Side-chain substitutions in an antibody Fv directed at a YHS domain-containing protein

The starting design is an antibody Fv set against a YHS domain-containing protein from Burkholderiaceae. All structures and binding effects described here come from structure prediction, not laboratory measurement.

Target: MARNQRDTPPLKDGEYWATCKERSPMAAILNGHGAVFPQSRMTVRDGWAYFMRDGKEVWRCNARYAAFNFTIQDA

Starting design: VH: QVQLQQPGAELVKPGASVKLSCKASGYTFAFQDMNWVKQRPGQGLEWIGNVFPFNGYTNYNEKFKNKATLTVDTSSSTAYMQLSSLTSDDSAFYYCVRQDHRGFAYWGQGTLVTVSA VL: EIVMTQAAPSVPVTPGESVSISCRSSKSLFLNPGIAGLNWFLQRPGQSPQLLIYRISNRFSGVPDRFSGSGSETAFTLRTSRVEAEDVGVYYCMQDLRNPHTFGSGTKLELK

The predicted pose of the binder on its target:
């Protein structure tokens, strides 16, 4: 496992947009990201990322996973 | 099928250390937090801490910070907890628990640690 | 640290009864209206705990629909509508919103 991936700090607490890197809903489902596809709001707190759609949480993961697997923009 | 395999029991002497194992299968080990939970026989549950196996990053309950050390071996999909300076207060079941988007979804069967002179 | 309180240490039941188990937290278990961190577990005699309800009201896979959860801010309830013998055990509430994660002291559901 690459050293720099292991050392990536978690995202700071805050509000974000998270966009799937997958190009289709089926690819997102296969990678376990179907609930986020194509994008969602994402709240980070205490190393954990919470994904929101229409005012409801649809998914959550470790914030380091989110930083690696999604395209992240400040909200 | 997610499975977490733990040895059933460990008998140890006061003052010694023990390293408990939790072998995971049925999911991508690197990407889900592994938690450890203490339960004295007939009593409640205490969260010890967790590790994110991808990078080994840990969080500890302050109560256990000087008692437990959490590590992983990703090549064997195994999480470890070392308990140091054992006393009778450390006699308990210790569970590993995989956390996913639904929380503490999968529990090992627990290892009973008995600290006895 | 968030203290989780289950005021009733045990509840005697007869099969077929409806029962509710209460849990209170010392702080809100919502980050915002859509994100909650309250979960329920059942520990049957001789077994490890098993997840019943996550995020207040979502049943985990394989959990019978007679189990339901509700609550707001700091007060939460687990309900089972027709108690069966397999429902006997200790029920724990737990918060995973803040570190350290904390459990309630448990409520034992016992057959009369």
């Amino acid at each position: 496992m690459a050293r720099n991936q292991r050392d990536t700090p978690p995202l700071k607490d805050g509000e974000y947009w998270a966009t799937c890197k997958e190009r289709s809903p089926m690819a997102a489902i296969l990678n376990g990201h179907g609930a986020v596809f194509p994008q969602s709001r994402m709240t980070v707190r205490d190393g954990w990322a919470y994904f929101m759609r229409d005012g409801k949480e649809v998914w959550r993961c470790n914030a380091r996973y989110a930083a690696f697997n999604f395209t992240i923009q400040d909200a | 099928q997610v499975q977490l395999q733990q040895p059933g029991a460990e008998l140890v002497k006061p003052g010694a250390s023990v390293k408990l194992s939790c072998k995971a299968s049925g999911y991508t080990f690197a990407f889900q937090d592994m938690n450890w939970v203490k339960q004295r026989p007939g009593q409640g549950l205490e969260w010890i801490g967790n590790v994110f196996p991808f990078n080994g990053y840990t969080n500890y309950n302050e109560k256990f910070k000087n008692k437990a050390t959490l590590t992983v071996d990703t090549s064997s999909s195994t999480a470890y907890m070392q308990l140091s300076s054992l006393t009778s207060d450390d006699s308990a079941f210790y569970y590993c628990v995989r956390q996913d988007h639904r929380g503490f979804a999968y529990w090992g069967q627990g290892t009973l640690v008995t600290v006895s002179a | 640290e968030i203290v989780m309180t289950q005021a009733a240490p045990s509840v005697p039941v007869t099969p077929g009864e409806s029962v509710s188990i209460s849990c209170r937290s010392s702080k809100s278990l919502f980050l915002n209206p859509g994100i909650a961190g309250l979960n329920w577990f059942l520990q049957r005699p001789g077994q490890s705990p098993q997840l019943l309800i996550y995020r207040i009201s979502n049943r985990f896979s394989g959990v019978p629909d007679r189990f339901s959860g509700s609550g707001s801010e700091t007060a939460f309830t687990l309900r089972t509508s027709r108690v069966e013998a397999e429902d006997v055990g200790v029920y724990y509430c737990m918060q995973d919103l803040r570190n350290p994660h904390t459990f309630g002291s448990g409520t034992k559901l016992e057959l009369k």

Numbering is sequential along each chain. H: and L: mark the heavy and light chains, and unprefixed residues belong to the target.

The heavy chain meets the target's helices: H:Phe31 and H:Phe52 lie against Tyr65, and H:Phe54 against Gln5 and Arg6. CDR-H3 and the light chain cover the strands, where H:Gln99 touches Trp48, L:Leu31 and L:Ile35 flank Tyr50, and L:Arg55 and L:Asp96 form salt bridges with Glu57 and Arg60, respectively. Each trial is compared with the baseline, the best design up to that point.

1. The verdict on L:His101Tyr is improved predicted binding. The CDR-L3 histidine makes no steady contact, whereas tyrosine just reaches Trp48. The longer aromatic side chain may fill space there, although so light a touch hardly explains the gain. This variant becomes the baseline.

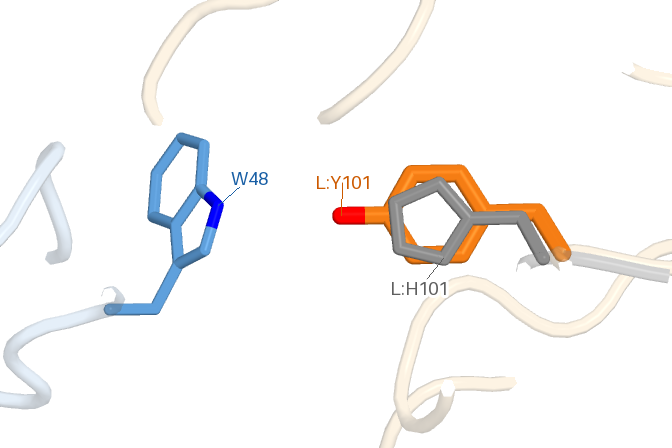
L:His101Tyr beside Trp48, with the old side chain gray, the new one orange and target residues blue, as in all close-ups. The close-ups each come from a single predicted structure, whose polar contacts are dashed; the description keeps to bonds found in a majority of the models.

2. The variant combining H:Phe54Leu, L:Ile35Thr, L:Asp96Asn and L:Tyr101Asn is predicted to be a far weaker binder. It has no reliable pose and is set aside. The substitutions alter residues that contact Arg6, Tyr50, Met52 and Trp48, and remove the charge paired with Arg60. Their individual costs cannot be separated.

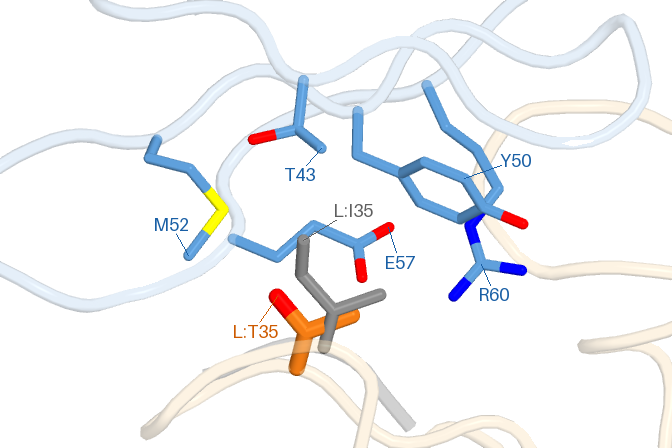
L:Ile35Thr with Thr43, Tyr50, Met52, Glu57 and Arg60.

3. With H:Phe52Arg in place, the Fv is expected to bind much worse. The CDR-H2 phenylalanine packs against Asn62, Arg64 and Tyr65. Arginine retains only Asn62 of these and hydrogen-bonds to the Gly47 backbone, while H:Phe54 shifts from Arg6 to Gln5 and L:Tyr101 bonds to Trp48. The new hydrogen bonds apparently cannot replace a flat ring against the helix, and the baseline stands.

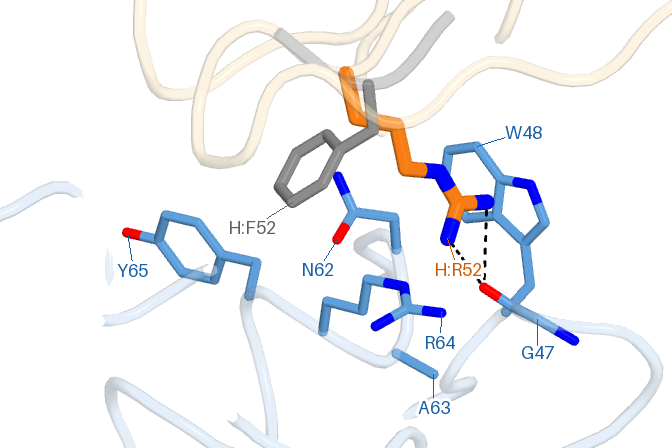
H:Phe52Arg with Gly47, Trp48, Asn62, Arg64 and Tyr65.

4. Modelled together, L:Ala36Leu and L:Arg55Glu appear to impair binding severely. No dependable pose emerges, and neither is kept. In the baseline, L:Ala36 bonds to Arg60 through its backbone, and L:Arg55 of CDR-L2 pairs with Glu57. Glutamate would turn that attraction into repulsion, though the bulk of leucine may also contribute.

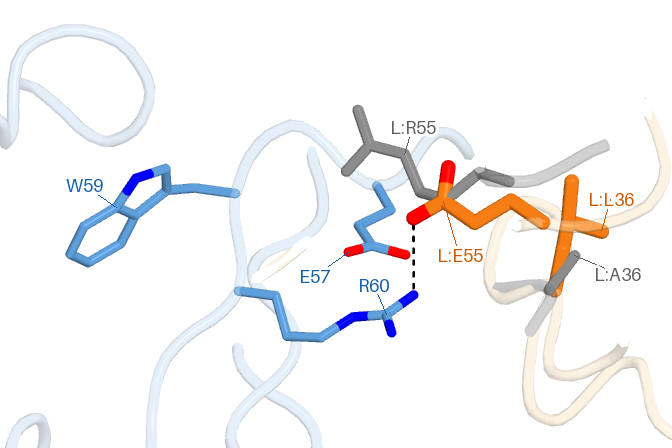
L:Arg55Glu and L:Ala36Leu with Glu57, Trp59 and Arg60.

5. For H:Phe52Gln with L:Ala36Ile, the verdict is sharply reduced predicted binding. The pose is uncertain, and the baseline is retained. Losing the ring against Arg64 and Tyr65 could suffice, as trial 3 suggests, but a branched side chain beside the backbone bond to Arg60 may add to the cost.

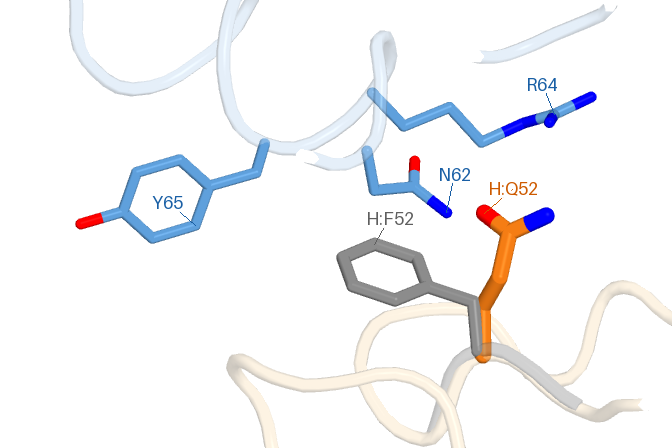
H:Phe52Gln laid onto the earlier design's pose, with Asn62, Arg64 and Tyr65.

6. Built from the baseline, the variant carrying H:Asp33Ser, L:Asn32Asp, L:Arg55Phe and L:Tyr101Arg is computed to bind far more weakly. It cannot be placed with confidence and is dropped. H:Asp33 hydrogen-bonds to Asn62, which serine may be too short to reach, and phenylalanine cannot pair with Glu57. The other two positions only graze the target, L:Asn32 at Thr43 and Met52 and L:Tyr101 at Trp48, but none can be singled out.

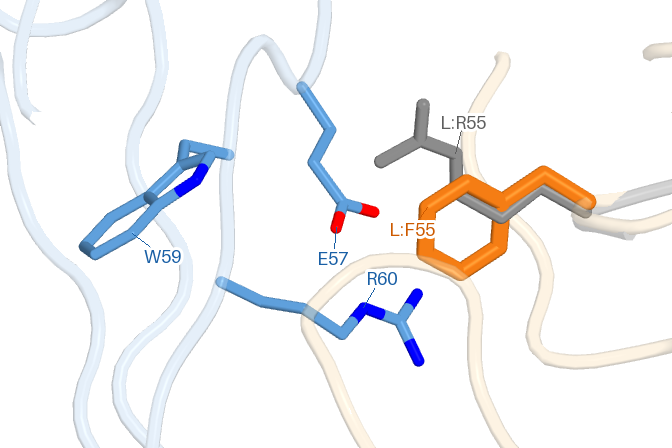
L:Arg55Phe laid onto the earlier design's pose, with Glu57, Trp59 and Arg60.

7. With L:Asp96Leu alone, predicted binding is much worse. Leucine is similar in shape to aspartate but cannot form the salt bridge with Arg60, and the model no longer settles on a pose. This suggests that Arg60 needs its counter-charge, so the aspartate stays.

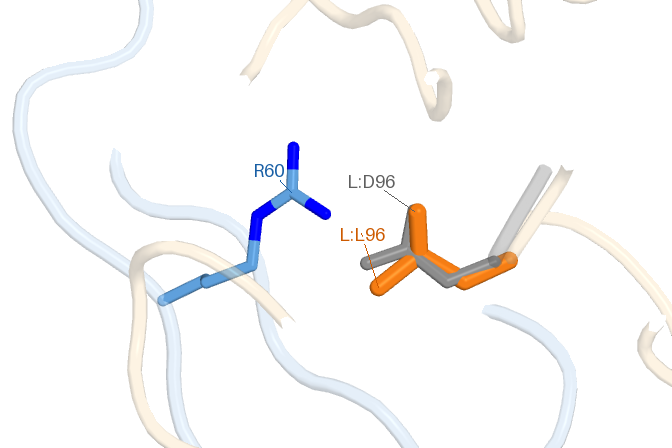
L:Asp96Leu beside Arg60.

8. The next substitution modelled is H:Gln99Arg, which appears to impair binding greatly. Like glutamine, arginine packs against Trp48, but it brings positive charge close to Arg60. Repulsion probably outweighs the added packing of H:Asp33 on Trp48 and L:Leu97 on Tyr50. Glutamine is retained.

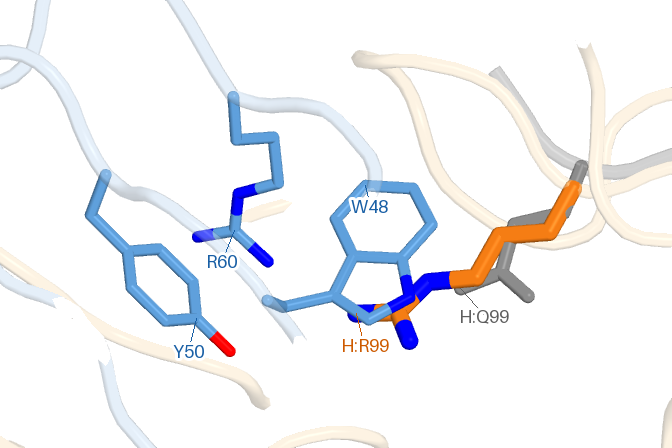
H:Gln99Arg with Trp48, Tyr50 and Arg60.

9. The verdict on H:Gln99Trp with L:Arg98Lys is a large fall in predicted binding. No credible pose remains, and both are discarded. Lysine preserves the positive charge near Arg45, so crowding by tryptophan beside Trp48 is the likelier cause, although the pairing leaves this unproven.

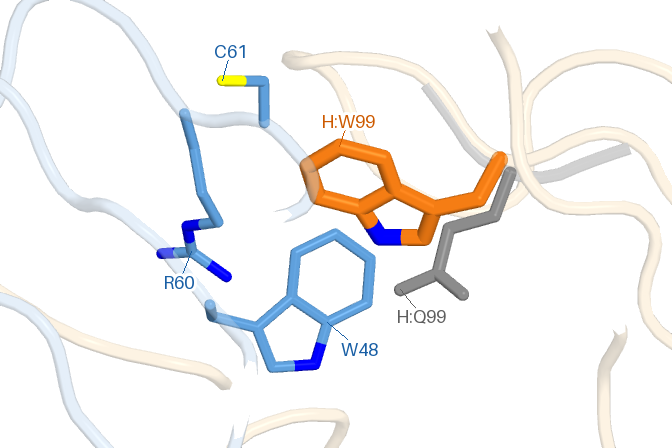
H:Gln99Trp with Trp48, Arg60 and Cys61.

10. The variant with H:Asn55Asp and L:Ala36Asn is predicted to be the stronger binder. Where H:Asn55 only brushes Arg6 and Arg64, aspartate packs against Gln5 and Arg64 and forms a salt bridge with the latter. L:Asn36 preserves the backbone bond to Arg60. Elsewhere, H:Phe54 moves from Arg6 to Gln5, and L:Arg98 pairs with Asp46. The bridge to Arg64 is a plausible source of the gain, but neither substitution is tested alone. Both enter the baseline.

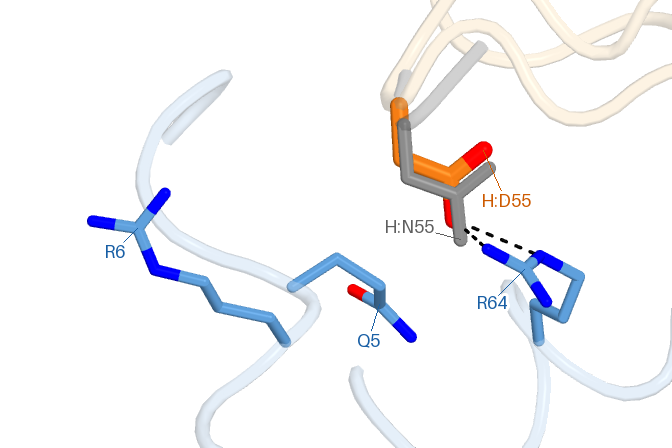
H:Asn55Asp with Gln5, Arg6 and Arg64.

11. With H:Asp33Asn, H:Phe54Leu, L:Gly34Ala and L:Tyr101Phe in place, the Fv is expected to bind worse. H:Asn33 still bonds to Asn62, and L:Ala34 packs against Met52 and Lys56, more closely engaged than the glycine. However, H:Leu54 loses Gln5, L:Phe101 loses Trp48, and the salt bridge from L:Arg55 to Glu57 disappears. These losses seem to dominate, and the set is rejected.

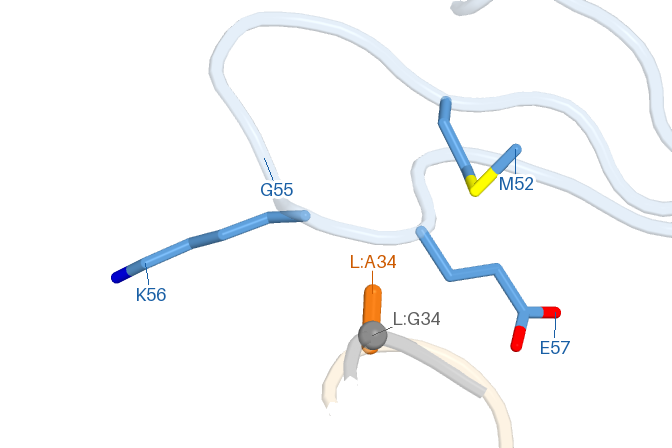
L:Gly34Ala with Met52, Gly55, Lys56 and Glu57.

12. In the model, L:Leu31Tyr appears to leave binding essentially unaffected. Tyrosine maintains this CDR-L1 position's packing against Arg45 and Tyr50 and adds a hydrogen bond to Asp46, while H:Phe54 loses Gln5. The site seems to accommodate either side chain, and leucine stays.

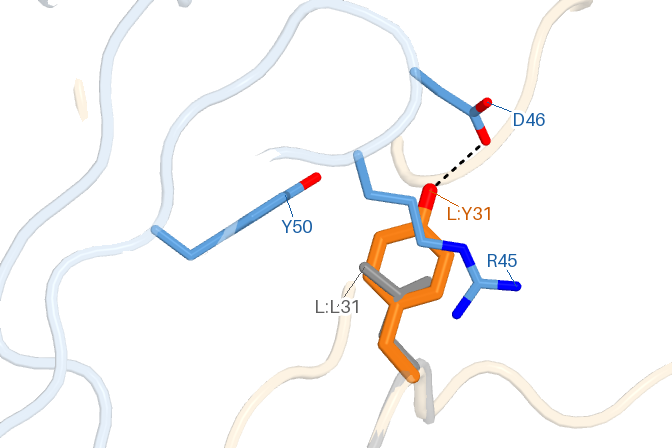
L:Leu31Tyr with Arg45, Asp46 and Tyr50.

13. For H:Tyr57Asp with H:His101Met, the verdict is greatly reduced predicted binding. Aspartate still packs against Arg64, as tyrosine does, but forms no salt bridge. Methionine keeps the histidine's contact with Trp59 and loses that with Arg60. This loss may matter, although the contacts do not fully explain so large a drop. The baseline is unchanged.

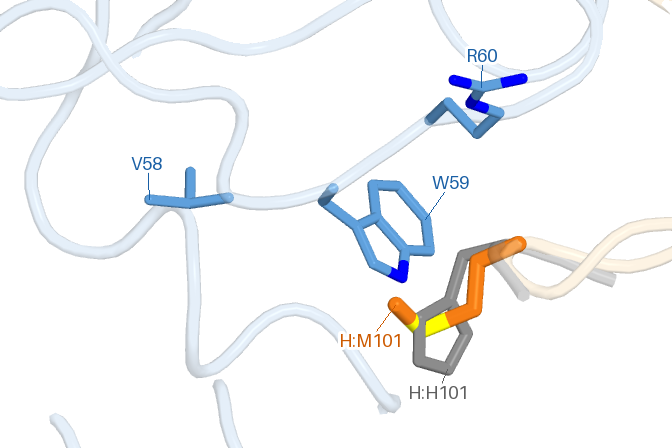
H:His101Met with Val58, Trp59 and Arg60.

14. The variant pairing H:Phe54Asp with L:Ile35Phe is computed to be much the weaker binder. Aspartate only skims Gln5 and Arg6, giving up the ring's packing. L:Phe35 extends the isoleucine's contacts with Tyr50 and Met52 to Thr43, Phe51 and Glu57, but the wider contact either fails to compensate or reflects crowding. Neither is adopted.

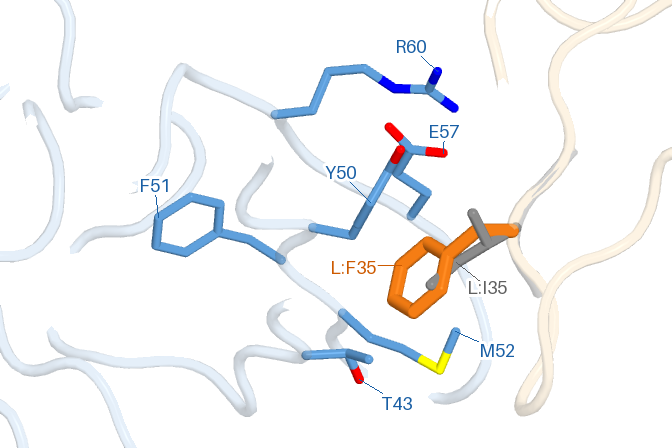
L:Ile35Phe with Thr43, Tyr50, Phe51, Met52, Glu57 and Arg60.

15. With H:Ala30Thr, H:Gln32His, H:Tyr57Met and L:Arg98Gly in place, the Fv is predicted to bind better. None of the new residues makes a steady target contact. H:Met57 gives up the packing on Arg64, and L:Gly98 removes both the salt bridge with Asp46 and a like charge near Arg45. Relief of that repulsion or altered loop shapes might help, but the contacts do not establish a cause. All four are carried forward.

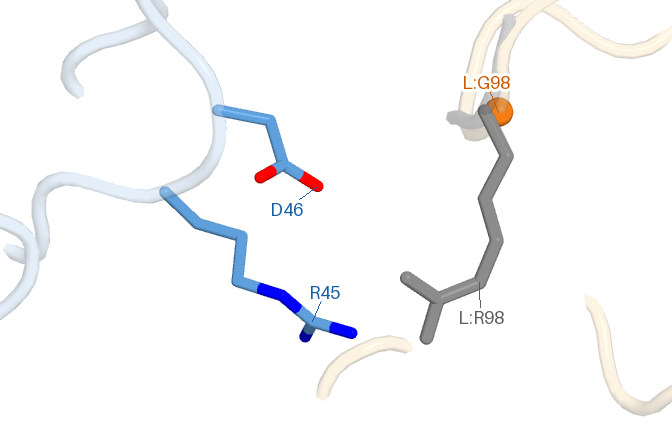
L:Arg98Gly with Arg45 and Asp46.

The best design overall combines the substitutions of trials 1, 10 and 15. It is predicted to bind far better than the starting design, with a confidently modelled interface.

Final design: VH: QVQLQQPGAELVKPGASVKLSCKASGYTFTFHDMNWVKQRPGQGLEWIGNVFPFDGMTNYNEKFKNKATLTVDTSSSTAYMQLSSLTSDDSAFYYCVRQDHRGFAYWGQGTLVTVSA VL: EIVMTQAAPSVPVTPGESVSISCRSSKSLFLNPGINGLNWFLQRPGQSPQLLIYRISNRFSGVPDRFSGSGSETAFTLRTSRVEAEDVGVYYCMQDLGNPYTFGSGTKLELK

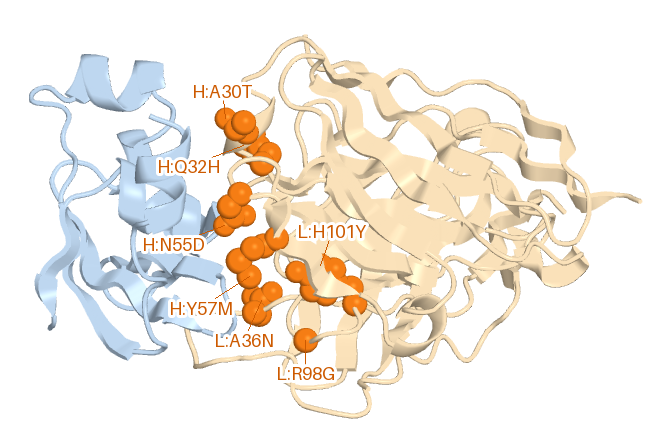
The whole final complex, with the target pale blue, the binder pale orange and side chains that differ from the start as orange spheres.

Against this target, the predictions favor an acidic L:Asp96 opposite Arg60, an aromatic H:Phe52 against Arg64 and Tyr65, and a neutral, moderately sized H:Gln99 beside Trp48. Each is supported by a single substitution, as is tyrosine over histidine at L:101. On evidence from combined changes, they also favor aspartate at H:55 for Arg64, arginine at L:55 for Glu57, phenylalanine at H:54, histidine at H:101 against Trp59 and Arg60, and isoleucine at L:35 against Tyr50 and Met52. H:Asp33 supplies a hydrogen bond to Asn62, and L:Gly34 and L:Asn36 bond through their backbones to Glu57 and Arg60. L:31 accepts leucine or tyrosine, while the contacts of H:Tyr57 and L:Arg98 appear dispensable. The models argue against adding positive charge near Arg60, removing its acidic partner, or trading the CDR-H2 rings for polar side chains.